Interviewer: The target is a bacterial plasmid stabilization system protein. Its site is a mostly helical surface with a strand along one side.

Target sequence: MSEPEWQVRLGAVAELDFANILKWTAENFGARQARIYSDTLIAAIGELAGGPDVVSSRARDEILVGLRTLHVARHGRRGSHFLLYRATSGRTIEIVRILHDSMDLRRHVPSAPDEKTD

Starting minibinder, 81 residues: MSYFEKKYNKRILNFALRVLALWADEEPIDEKLYKRAVKFWKYLGFEFKSEKEAREFWKFMISEYEEGKKSGFFEKFLKKR

Backbone model:
């Protein structure tokens, strides 16, 4: 009997992160590279369908209980971002942010109602 | 206004459309692209009760893609916030 899949969802801010990453990639490396990187991001997102404890993901409870990261450079794919995510009710994983791996997580974790400002 | 435009908010439709355009500008609009798009749309929260409904959404999105090319929609990238 196969295990039930988890539902994976991009949160609103993560959708903007995704769009901005692809726009930047297209502007700097061209549309082909942006397409390839979209595939890389989507492949990493798809791995979360197996649950939050994906191999080589990291718990980040020191920032917010239940928060985890998964770097997108997996299975030979290249990339410089990680998915910041958490499990929520109903076998659902919400991707909260997609951040460059040089960023300080504490400065980019949503903490206030005014998330859509600058 | 189409059924899908009434069912889903414009922000998520526009985002889904921009990603589709990135793919469709670089590869054939075919069954491979359809399957990839449907998989991704489900991650965004789109729901399809049947293959028929998924195909209807696909046709809608391809139509929006073609209109977006003519109107210049894709020439405006998301500005920083």

What kind of evidence do we have?

Designer: All structures and effects on binding here come from computation rather than experiment. Each variant is compared with the parent sequence, meaning the best design so far.

Interviewer: What does L44R do?

Designer: It is predicted to weaken binding. Binder Leu44, in helix 3, rests against target Leu10 and Glu15. The variant has no reliable placement on the target, so I can only infer that a long, charged side chain fits poorly there.

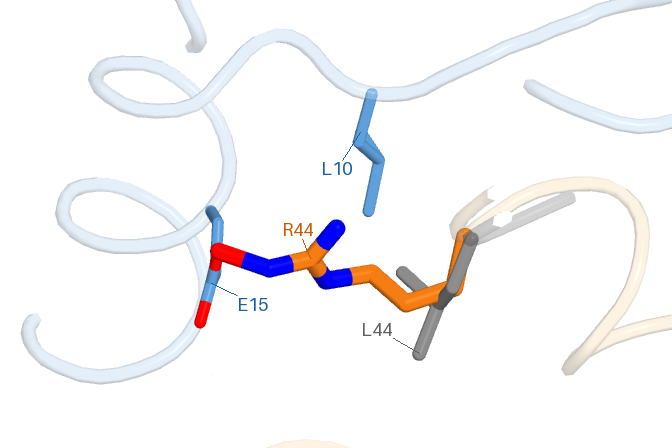
L44R beside target Leu10 and Glu15, with the old side chain gray, the new one orange and target residues blue. The close-ups each come from a single predicted structure, whose polar contacts are dashed; the discussion ignores those that don't recur across predictions.

Interviewer: And R36L, L44H and L78V together?

Designer: Predicted binding is reduced, and the binder's position is uncertain. Besides replacing Leu44, this removes binder Arg36, which pairs with target Asp39 but sits near the like-charged Arg35. Binder Leu78 has no steady contact to lose. No single change can be blamed.

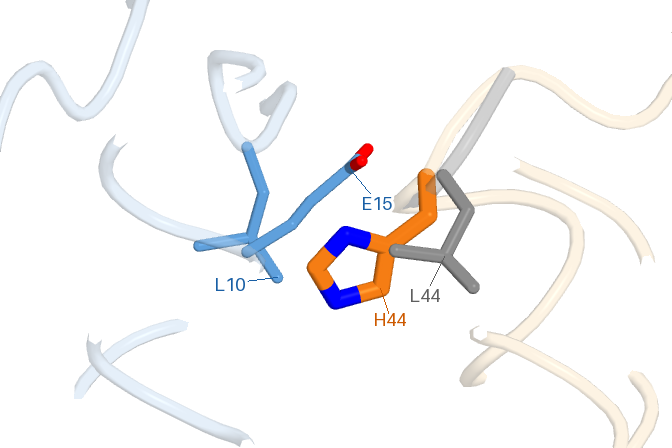
L44H near target Leu10 and Glu15, with the variant overlaid on the parent's pose.

Interviewer: What about F15Y, F40M and L44F?

Designer: They reduce predicted binding, leaving no dependable complex. In the parent sequence, Phe15 in helix 2 covers target Glu15, Phe18 and Ala19, while Phe40 in helix 3 meets target Phe18 and Ile42. Reshaping three hydrophobic contacts at once may spoil their fit.

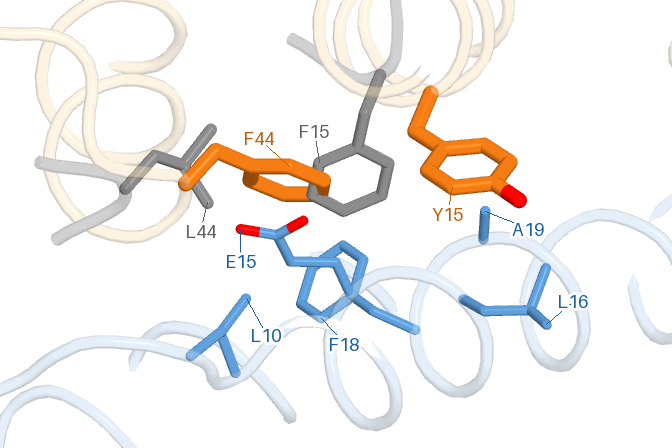
F15Y and L44F with target Leu10, Glu15, Leu16, Phe18 and Ala19.

Interviewer: How does E27D fare?

Designer: Predicted binding is greatly improved, and this becomes the parent sequence. Both acids form a salt bridge from the loop after helix 2 to target Arg35, while binder Leu22 loses touch with target Leu22. Aspartate is one carbon shorter, but the contacts don't explain so large a gain.

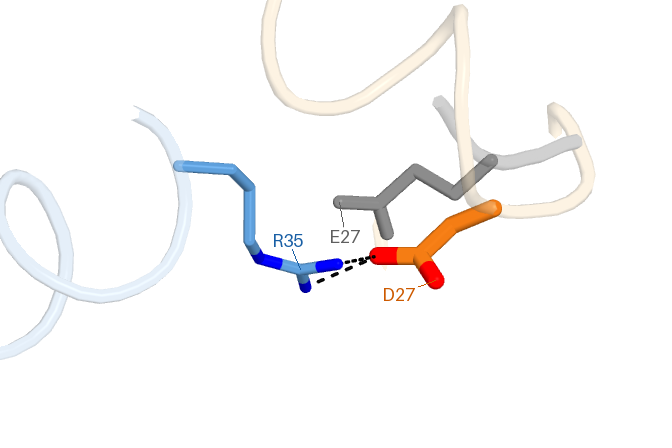
E27D beside target Arg35.

Interviewer: What happens with W23F, W41F and Y43K?

Designer: They are predicted to weaken binding sharply, with no trustworthy bound structure. Binder Trp23, in helix 2, lies against target Arg35 and Ile42 and hydrogen-bonds to Ser38, which phenylalanine's ring cannot do. In helix 3, binder Tyr43 covers target Val8, Ile45 and Gly46, while binder Trp41 lacks steady contact. Their effects cannot be separated.

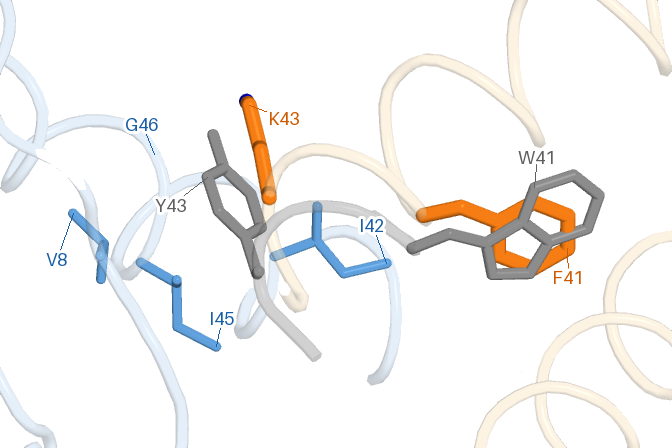
Y43K and W41F with target Val8, Ile42, Ile45 and Gly46.

Interviewer: And L22P, D27L and K80V?

Designer: Predicted binding is greatly reduced, and no clear pose emerges. Proline may disrupt helix 2, where binder Leu22 meets target Ala34 and Arg35, and leucine cannot keep binder Asp27's salt bridge. Lys80, in the binder's tail, only grazes the target beforehand.

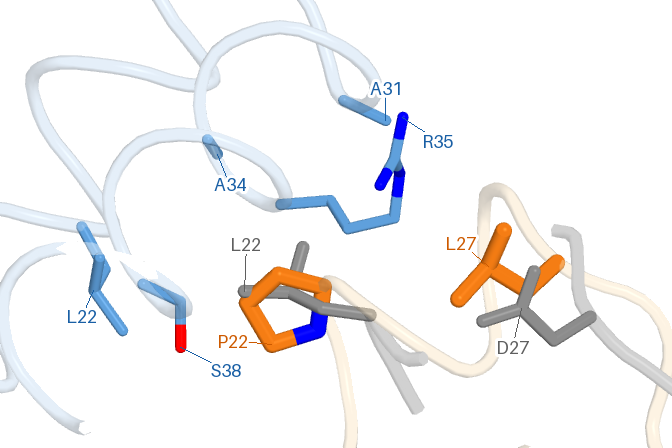
L22P and D27L with target Leu22, Ala31, Ala34, Arg35 and Ser38.

Interviewer: What of E26R, Y43F and E47V?

Designer: This set is predicted to weaken binding greatly, and its contacts are unresolved. Binder Glu26, in helix 2, lies against target Arg32, so arginine could bring repulsion. But the binder also loses Tyr43's hydroxyl and a loop acid near target Arg9, leaving the cause open.

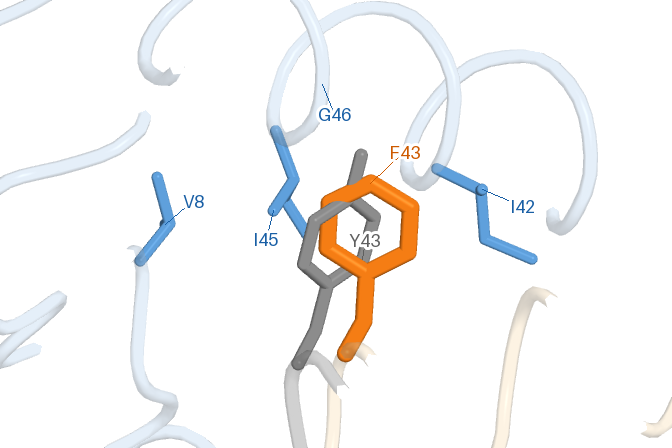
Y43F with target Val8, Ile42, Ile45 and Gly46.

Interviewer: How about R11K, F40S and R81A?

Designer: Predicted binding is much reduced, without a credible placement. Binder Arg11 and Arg81 only brush the target in the parent sequence. Small, polar serine probably cannot replace Phe40 against target Phe18 and Ile42, though that change is not isolated.

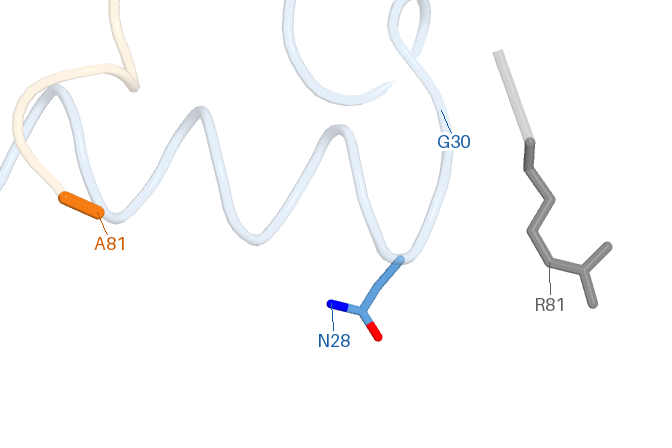
R81A near target Asn28 and Gly30, with the variant overlaid on the parent's pose.

Interviewer: What does F15L do?

Designer: It is predicted to strengthen binding greatly and joins the parent sequence. Leucine keeps phenylalanine's contacts with target Phe18 and Ala19 and also reaches Glu15. Binder Trp23 switches its hydrogen bond from target Ser38 to Asp39, and binder Glu26 gains a salt bridge to target Arg35. The smaller side chain may let helix 2 seat better.

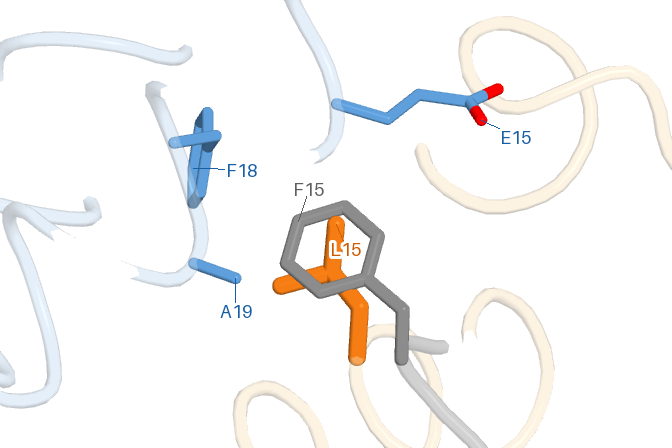
F15L with target Glu15, Phe18 and Ala19.

Interviewer: And L78F?

Designer: Predicted binding is essentially unchanged, so it is not kept. In binder helix 5, leucine skims target Ala31, whereas phenylalanine rests on Ala26 and Ala31. Binder Phe77 moves from target Ala26 to Lys23, and binder Arg81 leaves target Gly30, so gains and losses may cancel.

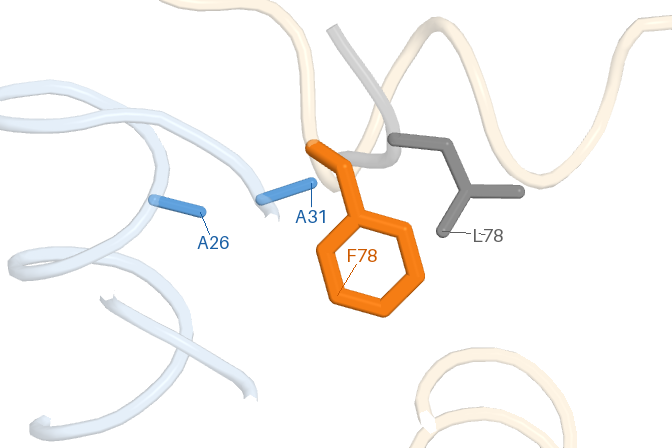
L78F with target Ala26 and Ala31.

Interviewer: What if L78F comes with I12S and R18L?

Designer: Predicted binding is improved, and all three enter the parent sequence. In helix 2, Ser12 hydrogen-bonds to target Glu15, where isoleucine merely packed, and neighboring binder Arg11 gains a salt bridge to that acid. Binder Leu18 newly grazes target Ala19, and binder Phe78 meets target Ala26. Since L78F alone is neutral, the polar pairing plausibly helps, though it is not isolated.

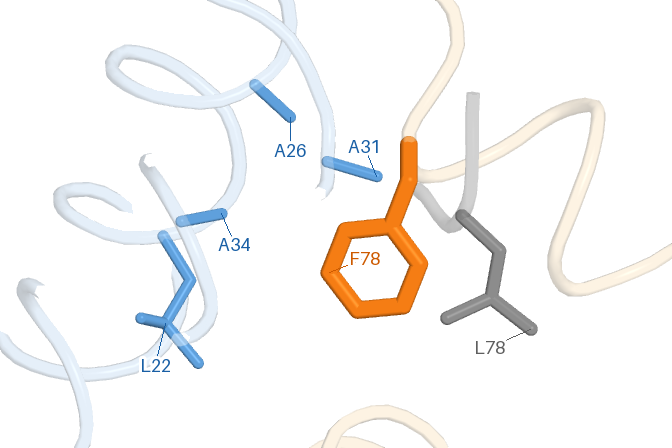
L78F with target Leu22, Ala26, Ala31 and Ala34, the old binder overlaid on the new pose.

Interviewer: How do Y8F, D27E and K80L fare?

Designer: They leave predicted binding about unchanged and are not carried forward. Binder position 8 makes no steady contact either way, and position 27 loses its bridge to target Arg35. Position 80 shifts from target Phe29 and Gly30 to Ala26 and Ala31. Added packing by binder Phe78 and Lys79 may offset the lost bridge.

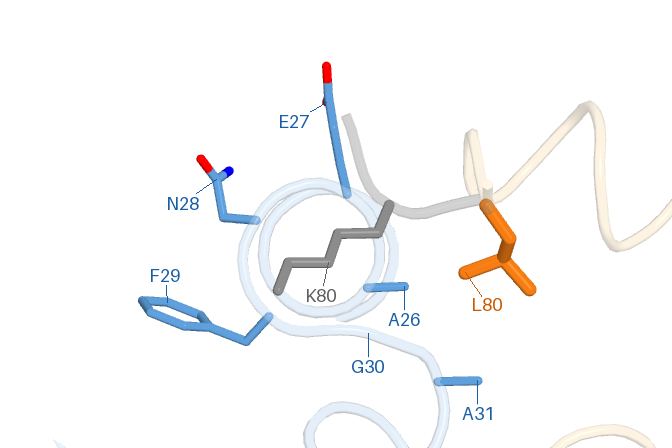
K80L with the target stretch from Ala26 to Ala31.

Interviewer: What about E47F?

Designer: Predicted binding is about unchanged, and the parent sequence stays. The binder loop loses its salt bridge to target Arg9, and phenylalanine finds no lasting partner, suggesting that this bridge adds little.

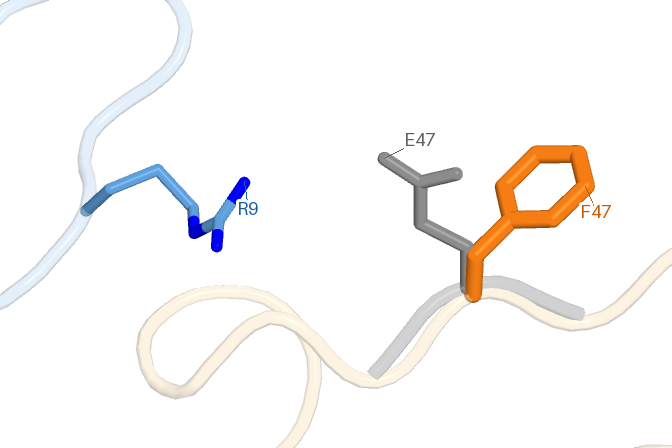
E47F beside target Arg9.

Interviewer: And L44G?

Designer: Predicted binding is effectively unchanged, so leucine stays. Glycine gives up packing against target Leu10 and only skims Glu15, while binder Tyr43 picks up the Leu10 contact. Given the earlier variants, this position may tolerate lost bulk better than a larger or charged side chain.

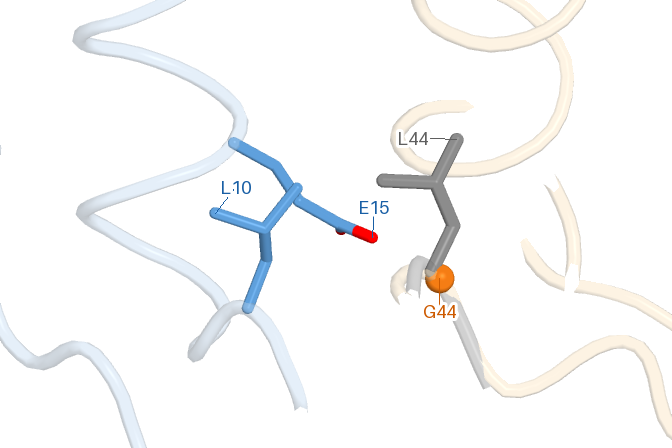
L44G with target Leu10 and Glu15.

Interviewer: What does L15Y do?

Designer: It is predicted to weaken binding greatly. Tyrosine still touches target Glu15 and Ala19 but trades Phe18 for Leu16, and binder Arg11 loses its bridge to target Glu15. As with phenylalanine, an aromatic ring seems too bulky for the fit leucine achieves.

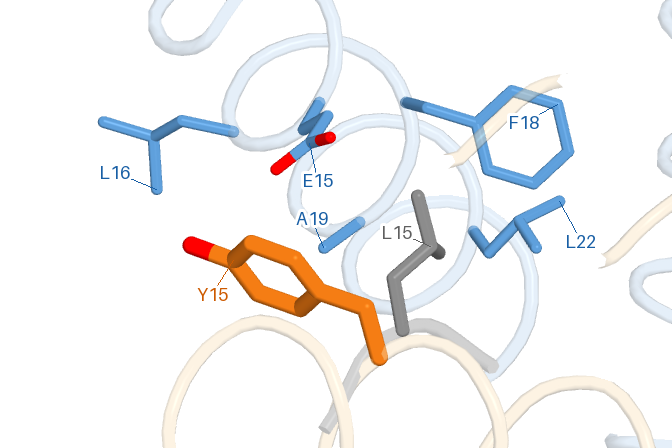
L15Y with target Glu15, Leu16, Phe18, Ala19 and Leu22.

Interviewer: How about K42Q?

Designer: Predicted binding is roughly unchanged, and it is not adopted. Lysine in helix 3 brushes target Val8 and Arg9. Glutamine gains a hydrogen bond to Arg9 involving the backbone, perhaps worth little more than bonding to water.

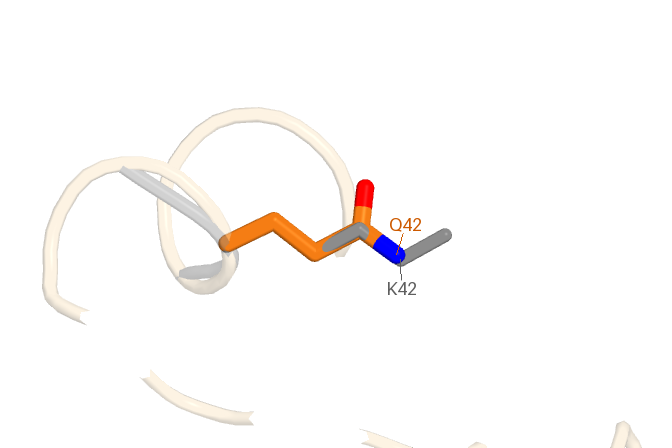
K42Q, with no target residue near enough to be drawn.

Interviewer: And Y43E?

Designer: It leaves predicted binding about unchanged, so tyrosine remains. Glutamate loses target Ile45, and binder Glu47 loses its salt bridge. However, the contact with target Val8 and the backbone-to-backbone hydrogen bond with target Leu10 persist, and these may matter more than the ring.

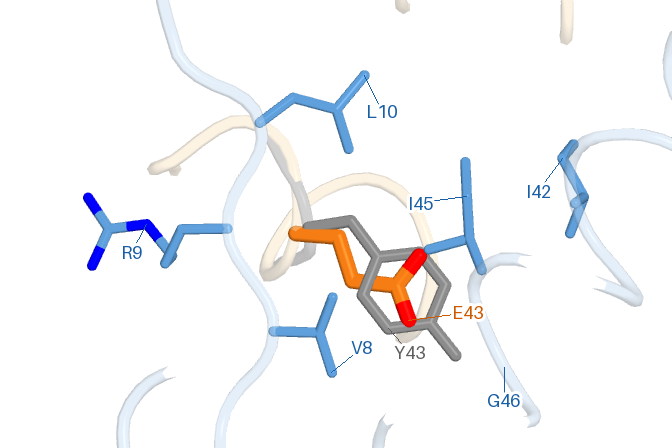
Y43E with target Val8, Arg9, Leu10, Ile42, Ile45 and Gly46.

Interviewer: What happens with S12H?

Designer: Predicted binding is reduced. Histidine keeps serine's hydrogen bond to target Glu15 and adds packing against it, so the contacts don't explain the loss. A small side chain may simply fit more easily.

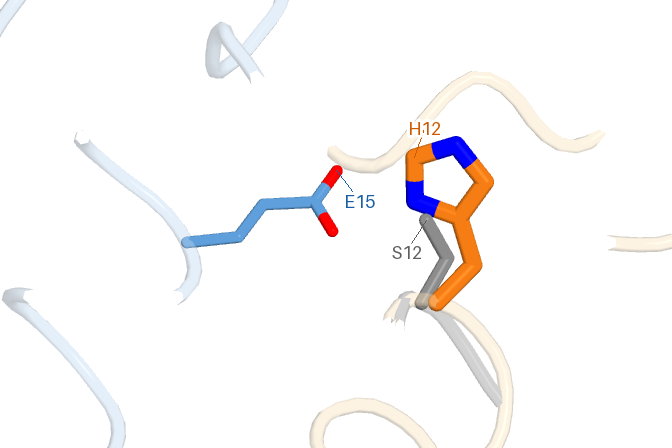
S12H beside target Glu15.

Interviewer: And E26Y?

Designer: Predicted binding is essentially unchanged, and the parent sequence stands. Glutamate forms salt bridges with target Arg32 and Arg35. Tyrosine instead lies against both and hydrogen-bonds to the Arg32 backbone, apparently an even trade.

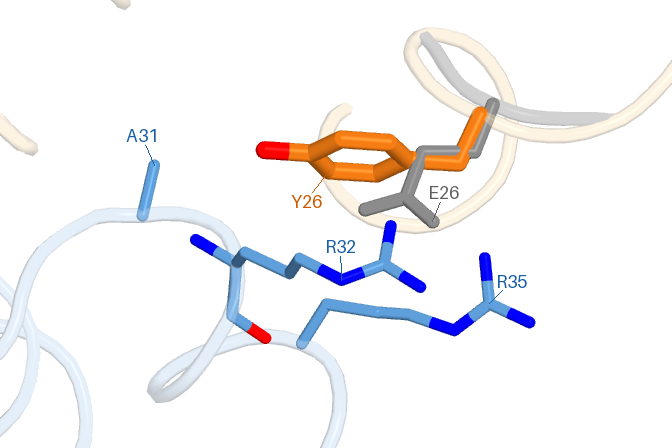
E26Y with target Ala31, Arg32 and Arg35.

Interviewer: Which design is best overall?

Designer: The one carrying I12S, F15L, R18L, E27D and L78F. Its predicted binding is greatly improved over the start, and its interface is modelled with confidence.

Its sequence: MSYFEKKYNKRSLNLALLVLALWADEDPIDEKLYKRAVKFWKYLGFEFKSEKEAREFWKFMISEYEEGKKSGFFEKFFKKR

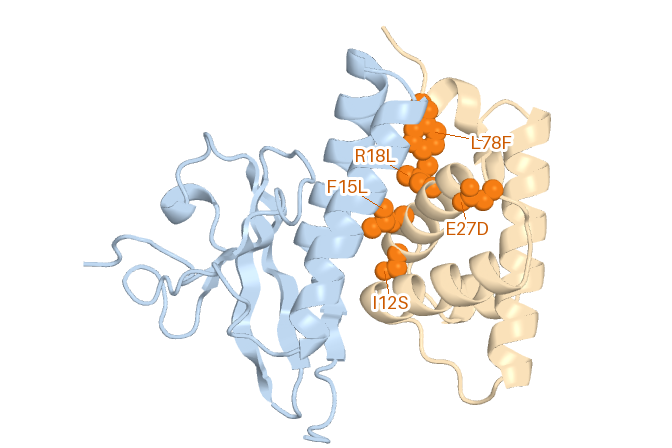
The final complex, with the target pale blue, the binder pale orange and side chains that differ from the start as orange spheres.

Interviewer: So what does this target want from a binder?

Designer: The predictions favor hydrophobic cover over target Phe18 and Ile42, flanked by polar partners. The clearest preferences are binder Leu15 against target Phe18, rather than an aromatic ring, and binder Asp27 beside target Arg35. Near target Glu15, they favor a small hydrogen-bond donor, binder Ser12, alongside Arg11. Binder Leu22, Trp23 and Phe40 look worth keeping, though that evidence comes from combined changes.

Binder positions 26, 42, 43, 44, 47 and 78 each tolerate at least one replacement. The predictions disfavor tyrosine at 15, histidine at 12 and arginine at 44. Less certainly, they argue against proline within helix 2 and a positive charge facing target Arg32 and Arg35.